# Fitting a nanobody to a helical site on a Dabb family protein

A helical surface that mixes small and long polar side chains poses two chemical problems. Its alanines offer little to grip except by close nonpolar packing, while its arginines and glutamines need polar partners to replace the water they lose. The target here, a Dabb family protein from Saccharopolyspora, presented such a surface to a 126-residue nanobody.

Target sequence: MKHRVHPQDGEVLMTLQHVVAFRFGNEPTDDQLAEMRAGIESLTTIGEARTIRFGPDLTGQRTRGYSHLLLMEFDDEQSLQRYQRDPVHQRFAAWIAAHDVTLLVFDYHLDDRTIIWPKD

Starting nanobody: QVQLVESGGGLVQAGDSLRLSCAASGRFSSDIVVAWFRQAPGKEREFVAAIFWSDGEAYYADSVRGRFTISKDNAKNTVNLRMNSLKSEDTAIYYCAAHDLSQGFYGLGPDDMQYWGQGTQVTVSS

Computed backbone of the complex, before any changes:
Amino acid sequence: MKHRVHPQDGEVLMTLQHVVAFRFGNEPTDDQLAEMRAGIESLTTIGEARTIRFGPDLTGQRTRGYSHLLLMEFDDEQSLQRYQRDPVHQRFAAWIAAHDVTLLVFDYHLDDRTIIWPKD
Amino acid sequence: QVQLVESGGGLVQAGDSLRLSCAASGRFSSDIVVAWFRQAPGKEREFVAAIFWSDGEAYYADSVRGRFTISKDNAKNTVNLRMNSLKSEDTAIYYCAAHDLSQGFYGLGPDDMQYWGQGTQVTVSS
Repeated sequence: MKHRVHPQDGEVLMTLQHVVAFRFGNEPTDDQLAEMRAGIESLTTIGEARTIRFGPDLTGQRTRGYSHLLLMEFDDEQSLQRYQRDPVHQRFAAWIAAHDVTLLVFDYHLDDRTIIWPKD
Repeated sequence: QVQLVESGGGLVQAGDSLRLSCAASGRFSSDIVVAWFRQAPGKEREFVAAIFWSDGEAYYADSVRGRFTISKDNAKNTVNLRMNSLKSEDTAIYYCAAHDLSQGFYGLGPDDMQYWGQGTQVTVSS
């Protein structure tokens, strides 16, 4: 039976995880969801994030009304700050404010201290 | 330090128009965003509109889009909010707020704004 690869068996990249949950004040229209997705896709043009993942909540339990999650991965805090100051991000943030969307934002480092491996 | 002063509030009838103005103690830089928020009695402060000083791009809350217009006046160093087709639901204290984008930027919520005016009352009677 193969064991999971231990972090020391390969390079573990030190990254910053930017987690954003979205709660709509009112049920979004299909047009608003399309605009939101287009806005998120435009964030790729900034060039700072390693990955961008976005999708709806699956189960609807214990969500406190948040329905969508955005996960972004950056090299470090400086990369996150450049992303946040970029005009494309600023315009997306303005769209969020304009459409009564509440954000929950959590930023943390992915490193050896934050990875918890299952015990064998 | 930036000081913001709102003016132009008052009592009007439903369907009327009103123009709010926000003046700053110093000139707005190209790296600033200016926004209007409002707070009705018993409600949380809510976003109304924002304008980016650098290019004049404007954004509006869904509840006011098509009725309100935010604009800037470089010569007067002011930001204005023209409110048309006013409804009783527009009754609130209107606040001008600003944020220096060079100081970091997460969003345009109330917690994101660095500078606030004291507010001006708008009351719309039916």

Residues are numbered sequentially along each chain, without an antibody numbering scheme. All structures, and all verdicts on whether binding rose, fell or held, came from computation rather than measurement.

In the starting model, the binder's CDR2 loop gathered around target Q90, R91 and A94, CDR3 reached from Q84 to A97, and the framework met Q32, A97, A98 and H99. Each step made one replacement in the binder and was compared with the baseline, the best design up to then.

## L101I

Binder L101, in CDR3, only grazed target R85 and Q90. Isoleucine was predicted to be tolerated, leaving the baseline unchanged. It packed against both residues, but the closer contact brought no evident advantage.

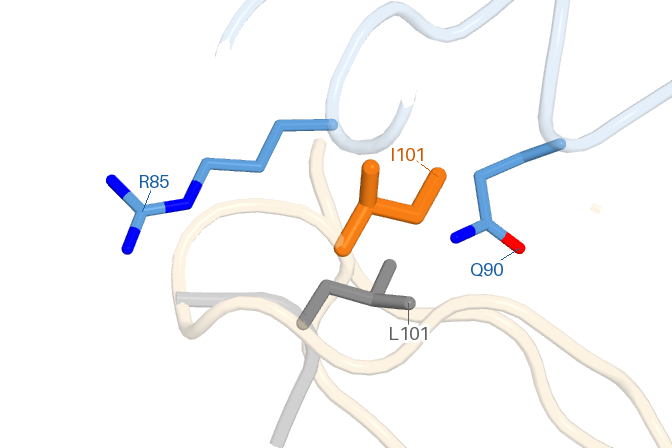
L101I beside target R85 and Q90, with the old side chain gray, the new one orange and target residues blue. These views use one predicted model apiece and draw its polar contacts as dashes; some don't hold up in repeat predictions, and the text doesn't count them.

## H99K

The binder's H99, in CDR3, had no consistent contact with the target. Lysine was favored by the calculation and entered the baseline. It hydrogen-bonded to target Q90, and binder Y59 gained packing against target W95. A long, flexible donor may have reached the glutamine where histidine could not.

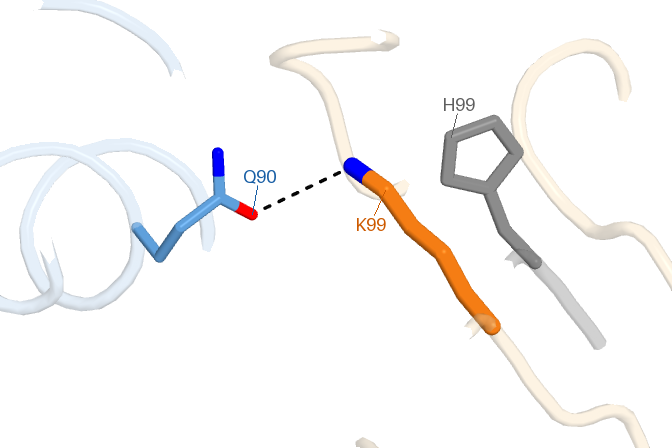
H99K with target Q90.

## Y106P

Binder Y106, also in CDR3, lay against target Q84 and H89. Proline was predicted to be advantageous and was carried forward. It kept the Q84 contact, gave up H89 and made a backbone hydrogen bond to Q90. Proline cannot donate such a bond, so its ring may have held the loop with its carbonyl placed to accept one.

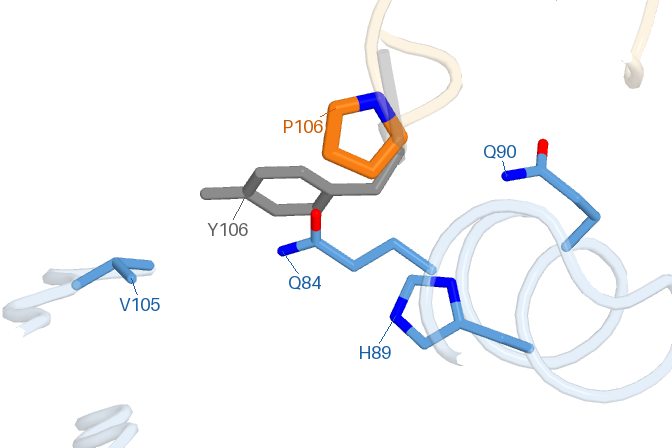
Y106P with target Q84, H89, Q90 and V105.

## S102G

Binder S102, in CDR3, brushed target R85. The calculation was indifferent to glycine, which was not kept. The contact stayed marginal, suggesting that the serine hydroxyl contributed little.

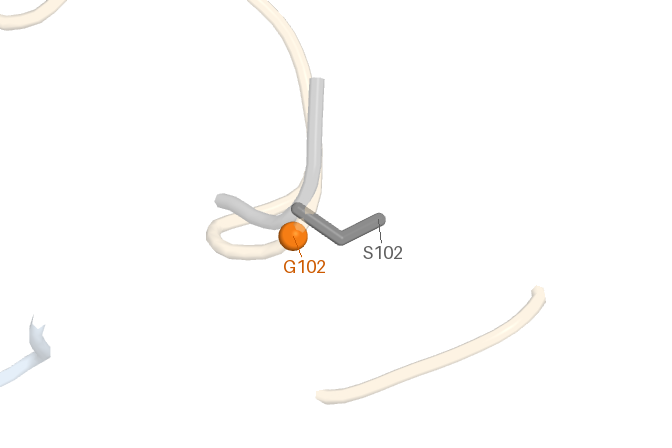
S102G, with no target residue close enough to draw.

## F52M

Binder F52, in CDR2, packed against target Q90, R91 and A94. Methionine was strongly disfavored by the calculation. It retained only Q90, and the binder also lost the D55 salt bridge to R91, Y59 packing on W95 and the D62 hydrogen bond to Q32. A flexible chain probably could not replace the flat ring's support for the wider interface.

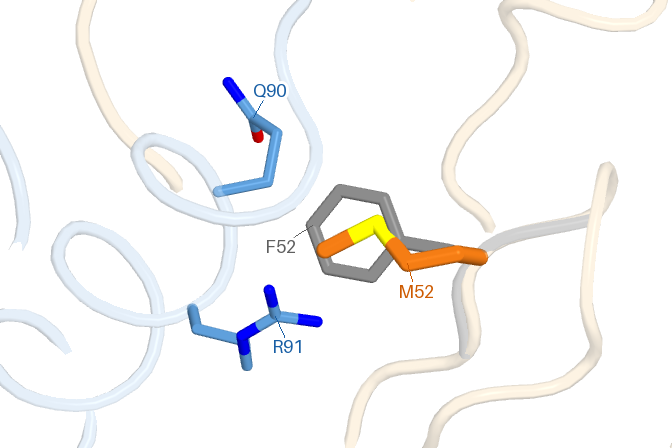
F52M with target Q90 and R91, the old binder laid onto the new pose.

## E57D

Binder E57, in CDR2, both packed against target R91 and formed a salt bridge with it. The shorter aspartate was predicted to be tolerated but was not adopted. The bridge survived without the packing, so charge seemed to matter more than length.

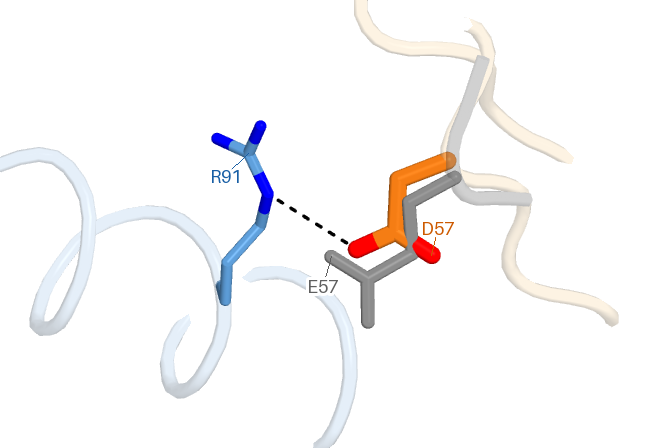
E57D with target R91.

## F52S

Serine next replaced the binder's F52 ring, which rested on target Q90, R91 and A94. This was predicted to be severely damaging, and no reliable bound arrangement emerged. A small polar side chain presumably left that surface uncovered.

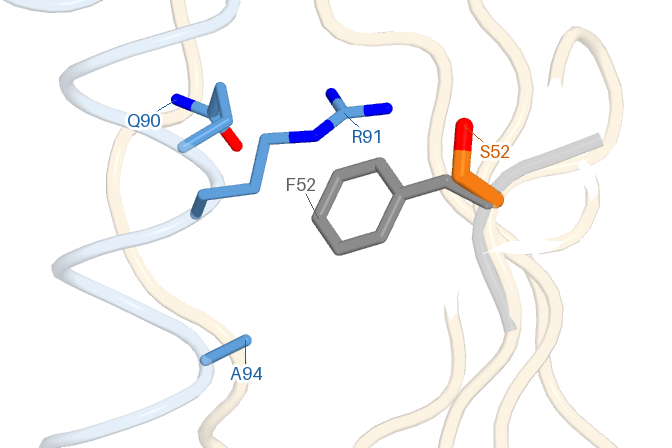
F52S with target Q90, R91 and A94, the variant laid onto the earlier design's pose.

## G104D

Binder G104, in CDR3, made only glancing contact with target R85. Aspartate was neither favored nor disfavored, and glycine stayed. The new side chain packed against Q81 and formed a salt bridge with R85. The cost of stripping water from those charges may have offset their attraction.

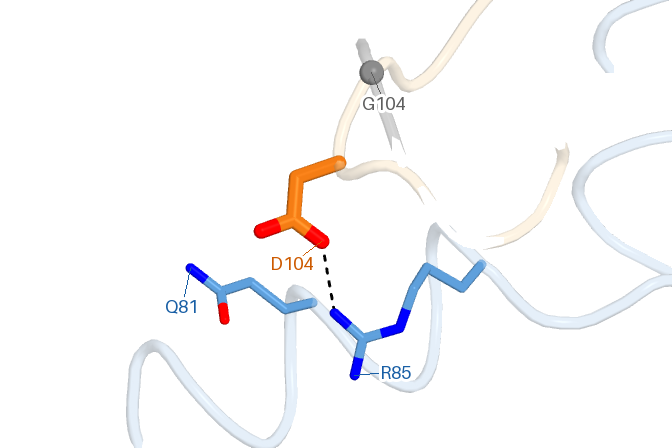
G104D with target Q81 and R85, the old binder laid onto the new pose.

## F52Y

Tyrosine added a hydroxyl to binder F52, the ring contacting target Q90, R91 and A94. The calculation disfavored it heavily. Y52 packed on Q90 and hydrogen-bonded to its backbone, but lost R91 and A94. Binder Y59 also left W95, and K99 lost its bond to Q90. Accommodating the hydroxyl probably pulled the ring from its seat.

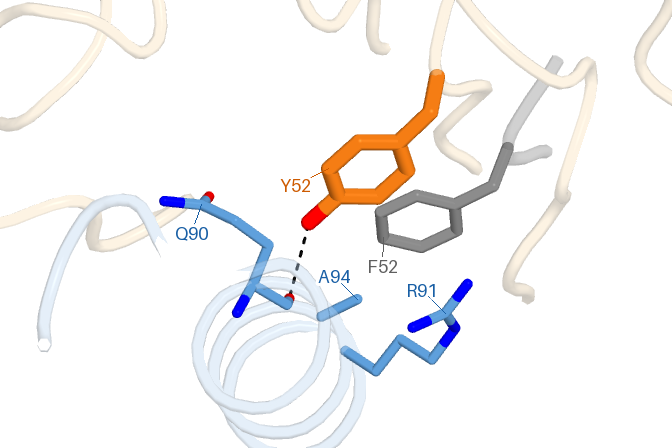
F52Y with target Q90, R91 and A94.

## F52V

Valine put a short, branched side chain where binder F52 had covered target Q90, R91 and A94. The predicted damage was large, and the complex could not be modelled with confidence. Taken together, the replacements here suggested that neither hydrophobicity nor aromaticity sufficed without phenylalanine's particular shape.

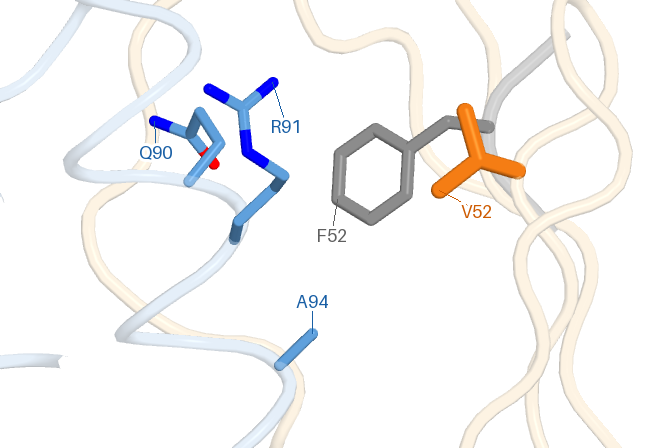
F52V with target Q90, R91 and A94.

## D55N

Binder D55, in CDR2, formed a salt bridge with target R91. Asparagine was disfavored by the calculation and discarded. It held no lasting target contact. Because the two side chains are nearly the same size, the missing charge was the likely cause.

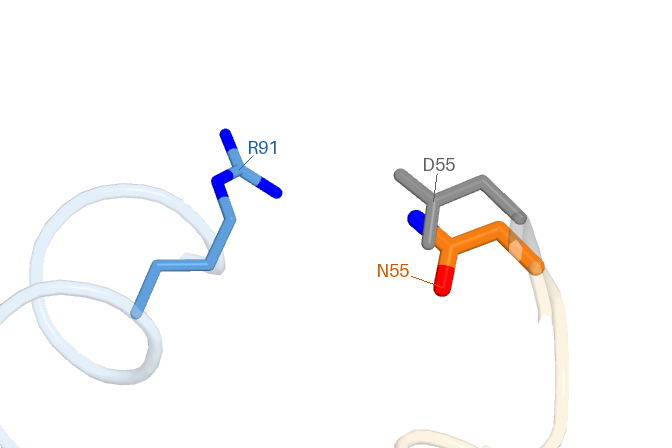
D55N with target R91.

## S102T

Threonine added a methyl group to binder S102, at the fringe of target R85. It was predicted to be tolerated, and the baseline stood. The R85 contact remained faint. Binder K99 lost its hydrogen bond to Q90, which suggested that this bond was dispensable.

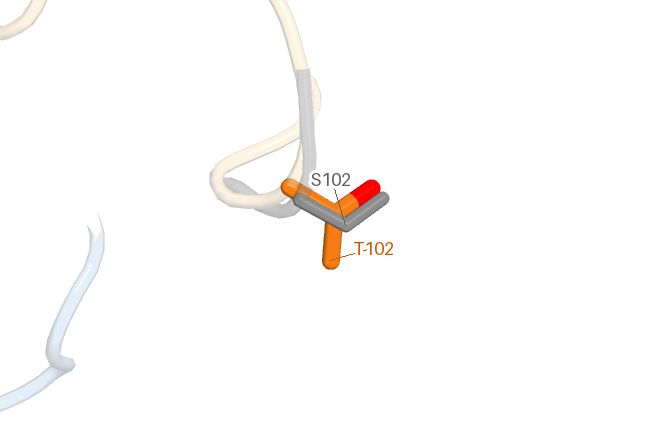
S102T, with no target residue near enough to show.

## L108F

Binder L108, in CDR3, packed on target A93 and A94. Phenylalanine left predicted binding about the same and was not retained. It covered the same alanines, whose small methyl groups apparently suited either hydrophobic partner.

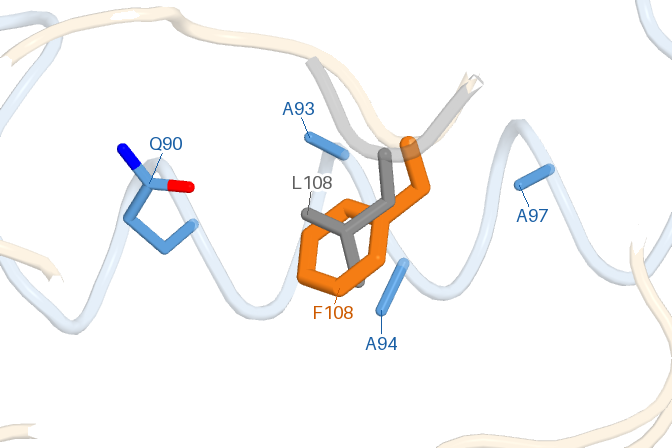
L108F with target Q90, A93, A94 and A97.

## L101P

In this baseline, binder L101 packed against target Q90. The calculation favored proline, which became part of the baseline. P101 kept that packing, while the K99 bond to Q90 disappeared. The contacts did not explain the gain, although proline may have steadied CDR3 in a way that leucine and isoleucine could not.

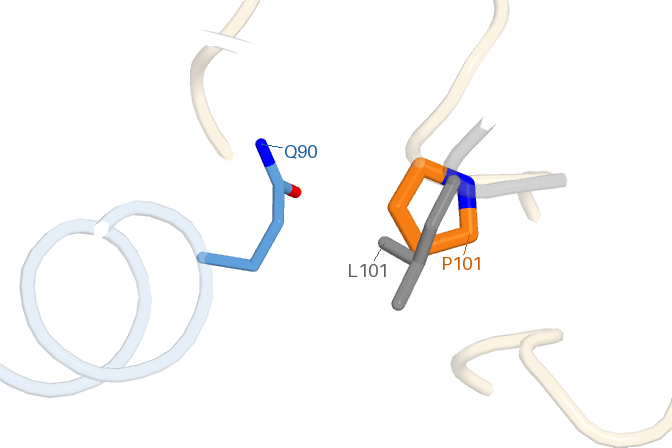
L101P with target Q90.

## P101E

Glutamate replaced binder P101, which lay against target Q90. This was predicted to be damaging, so proline remained. E101 packed on P87 and Q90, and binder K99 regained its bond to Q90. Those additions perhaps failed to repay the loss of backbone restraint and the arrival of an unpaired charge.

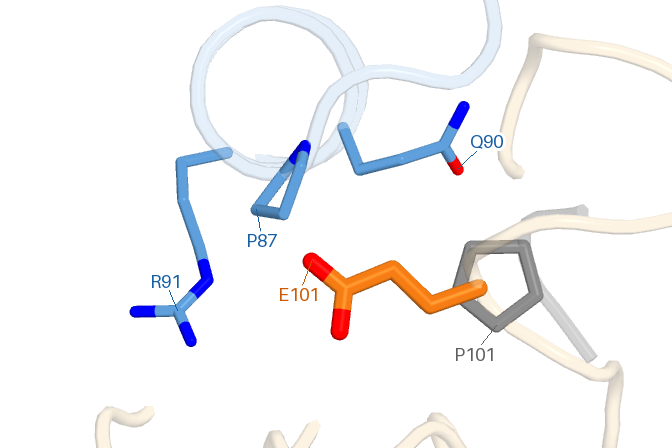
P101E with target P87, Q90 and R91.

## S102A

Alanine removed the hydroxyl from binder S102, which scarcely met target R85. The calculation registered no real change, and serine stayed. Like glycine and threonine, alanine barely reached R85, as would be expected at a peripheral position.

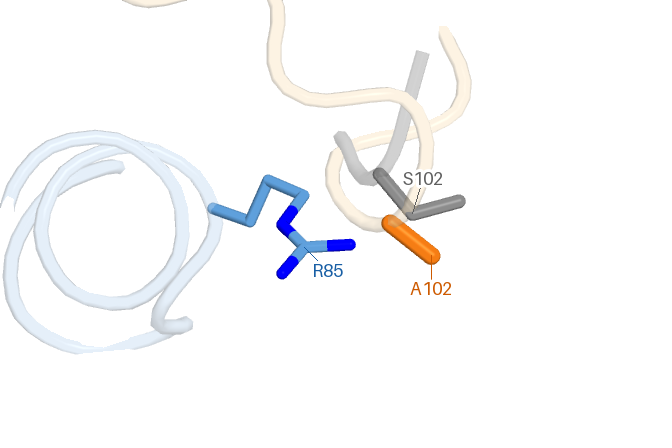
S102A with target R85.

## P101R

Arginine took the place of binder P101, the neighbor of target Q90. It was strongly disfavored by the calculation. R101 still packed on Q90, but binder F52 lost R91 and A94, and Y59 lost W95. Besides freeing the backbone, the bulky cation may have shifted the binder on this arginine-bearing surface.

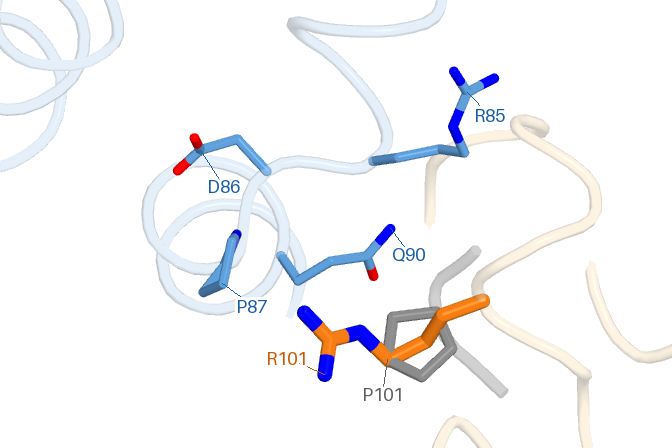
P101R with target R85, D86, P87 and Q90.

## F28L

Binder F28, in CDR1, had no stable target contact. Leucine was predicted to be tolerated and was not taken up. It made no steady contact either, consistent with a position outside the interface.

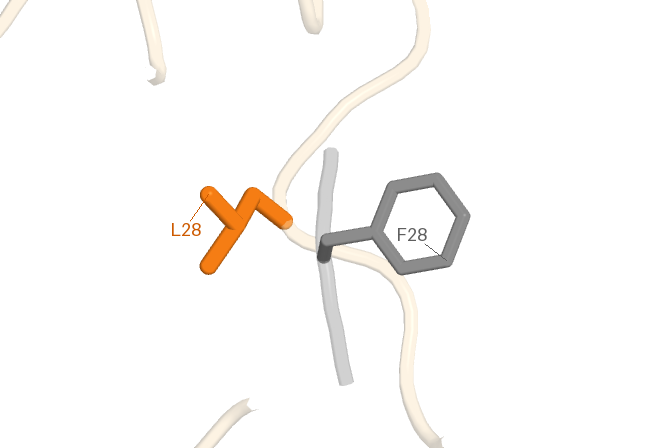
F28L, with no target residue within drawing range.

## The design with H99K+L101P+Y106P

The best design carried H99K+L101P+Y106P. The calculation favored it over the start by a large margin, and its interface was modelled with confidence.

Final nanobody: QVQLVESGGGLVQAGDSLRLSCAASGRFSSDIVVAWFRQAPGKEREFVAAIFWSDGEAYYADSVRGRFTISKDNAKNTVNLRMNSLKSEDTAIYYCAAKDPSQGFPGLGPDDMQYWGQGTQVTVSS

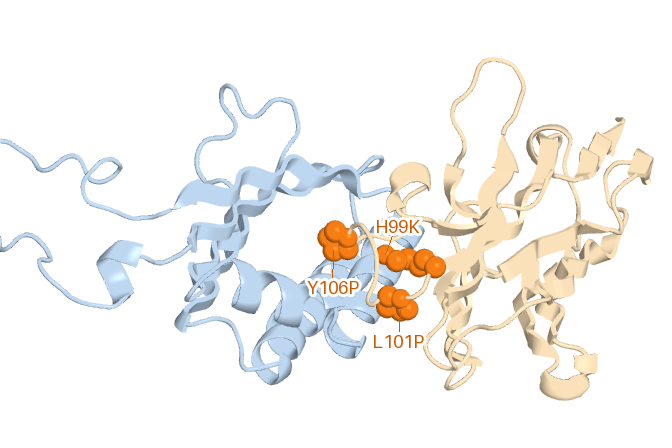
The final complex, with the target pale blue, the binder pale orange and the side chains that differ from the start as orange spheres.

## What this target wants from a binder

The predictions favored phenylalanine at binder position 52, covering target Q90, R91 and A94, with acidic residues at 55 and 57 pairing with R91. Either acid served at 57. In CDR3, they favored proline at 101, against Q90, and at 106, against Q84 with a backbone hydrogen bond to Q90. Lysine was preferred to histidine at 99, although its hydrogen bond was absent from the final model. Leucine or phenylalanine at 108 suited target A93 and A94.

Other final contacts were never tested by replacement. Binder Y59 packed on target R91, A94 and W95, and F47 on A97 and A98. Binder D62 hydrogen-bonded to target Q32, H99 and the A98 backbone, and R65 to target H99.

The predictions argued against disturbing F52, neutralizing D55 or putting a long charged side chain at 101, whereas the replacements tried at 28, 102 and 104 made little difference. Extra contacts alone did not ensure better predicted binding, and every large setback involved losing F52's packing on target R91 and A94.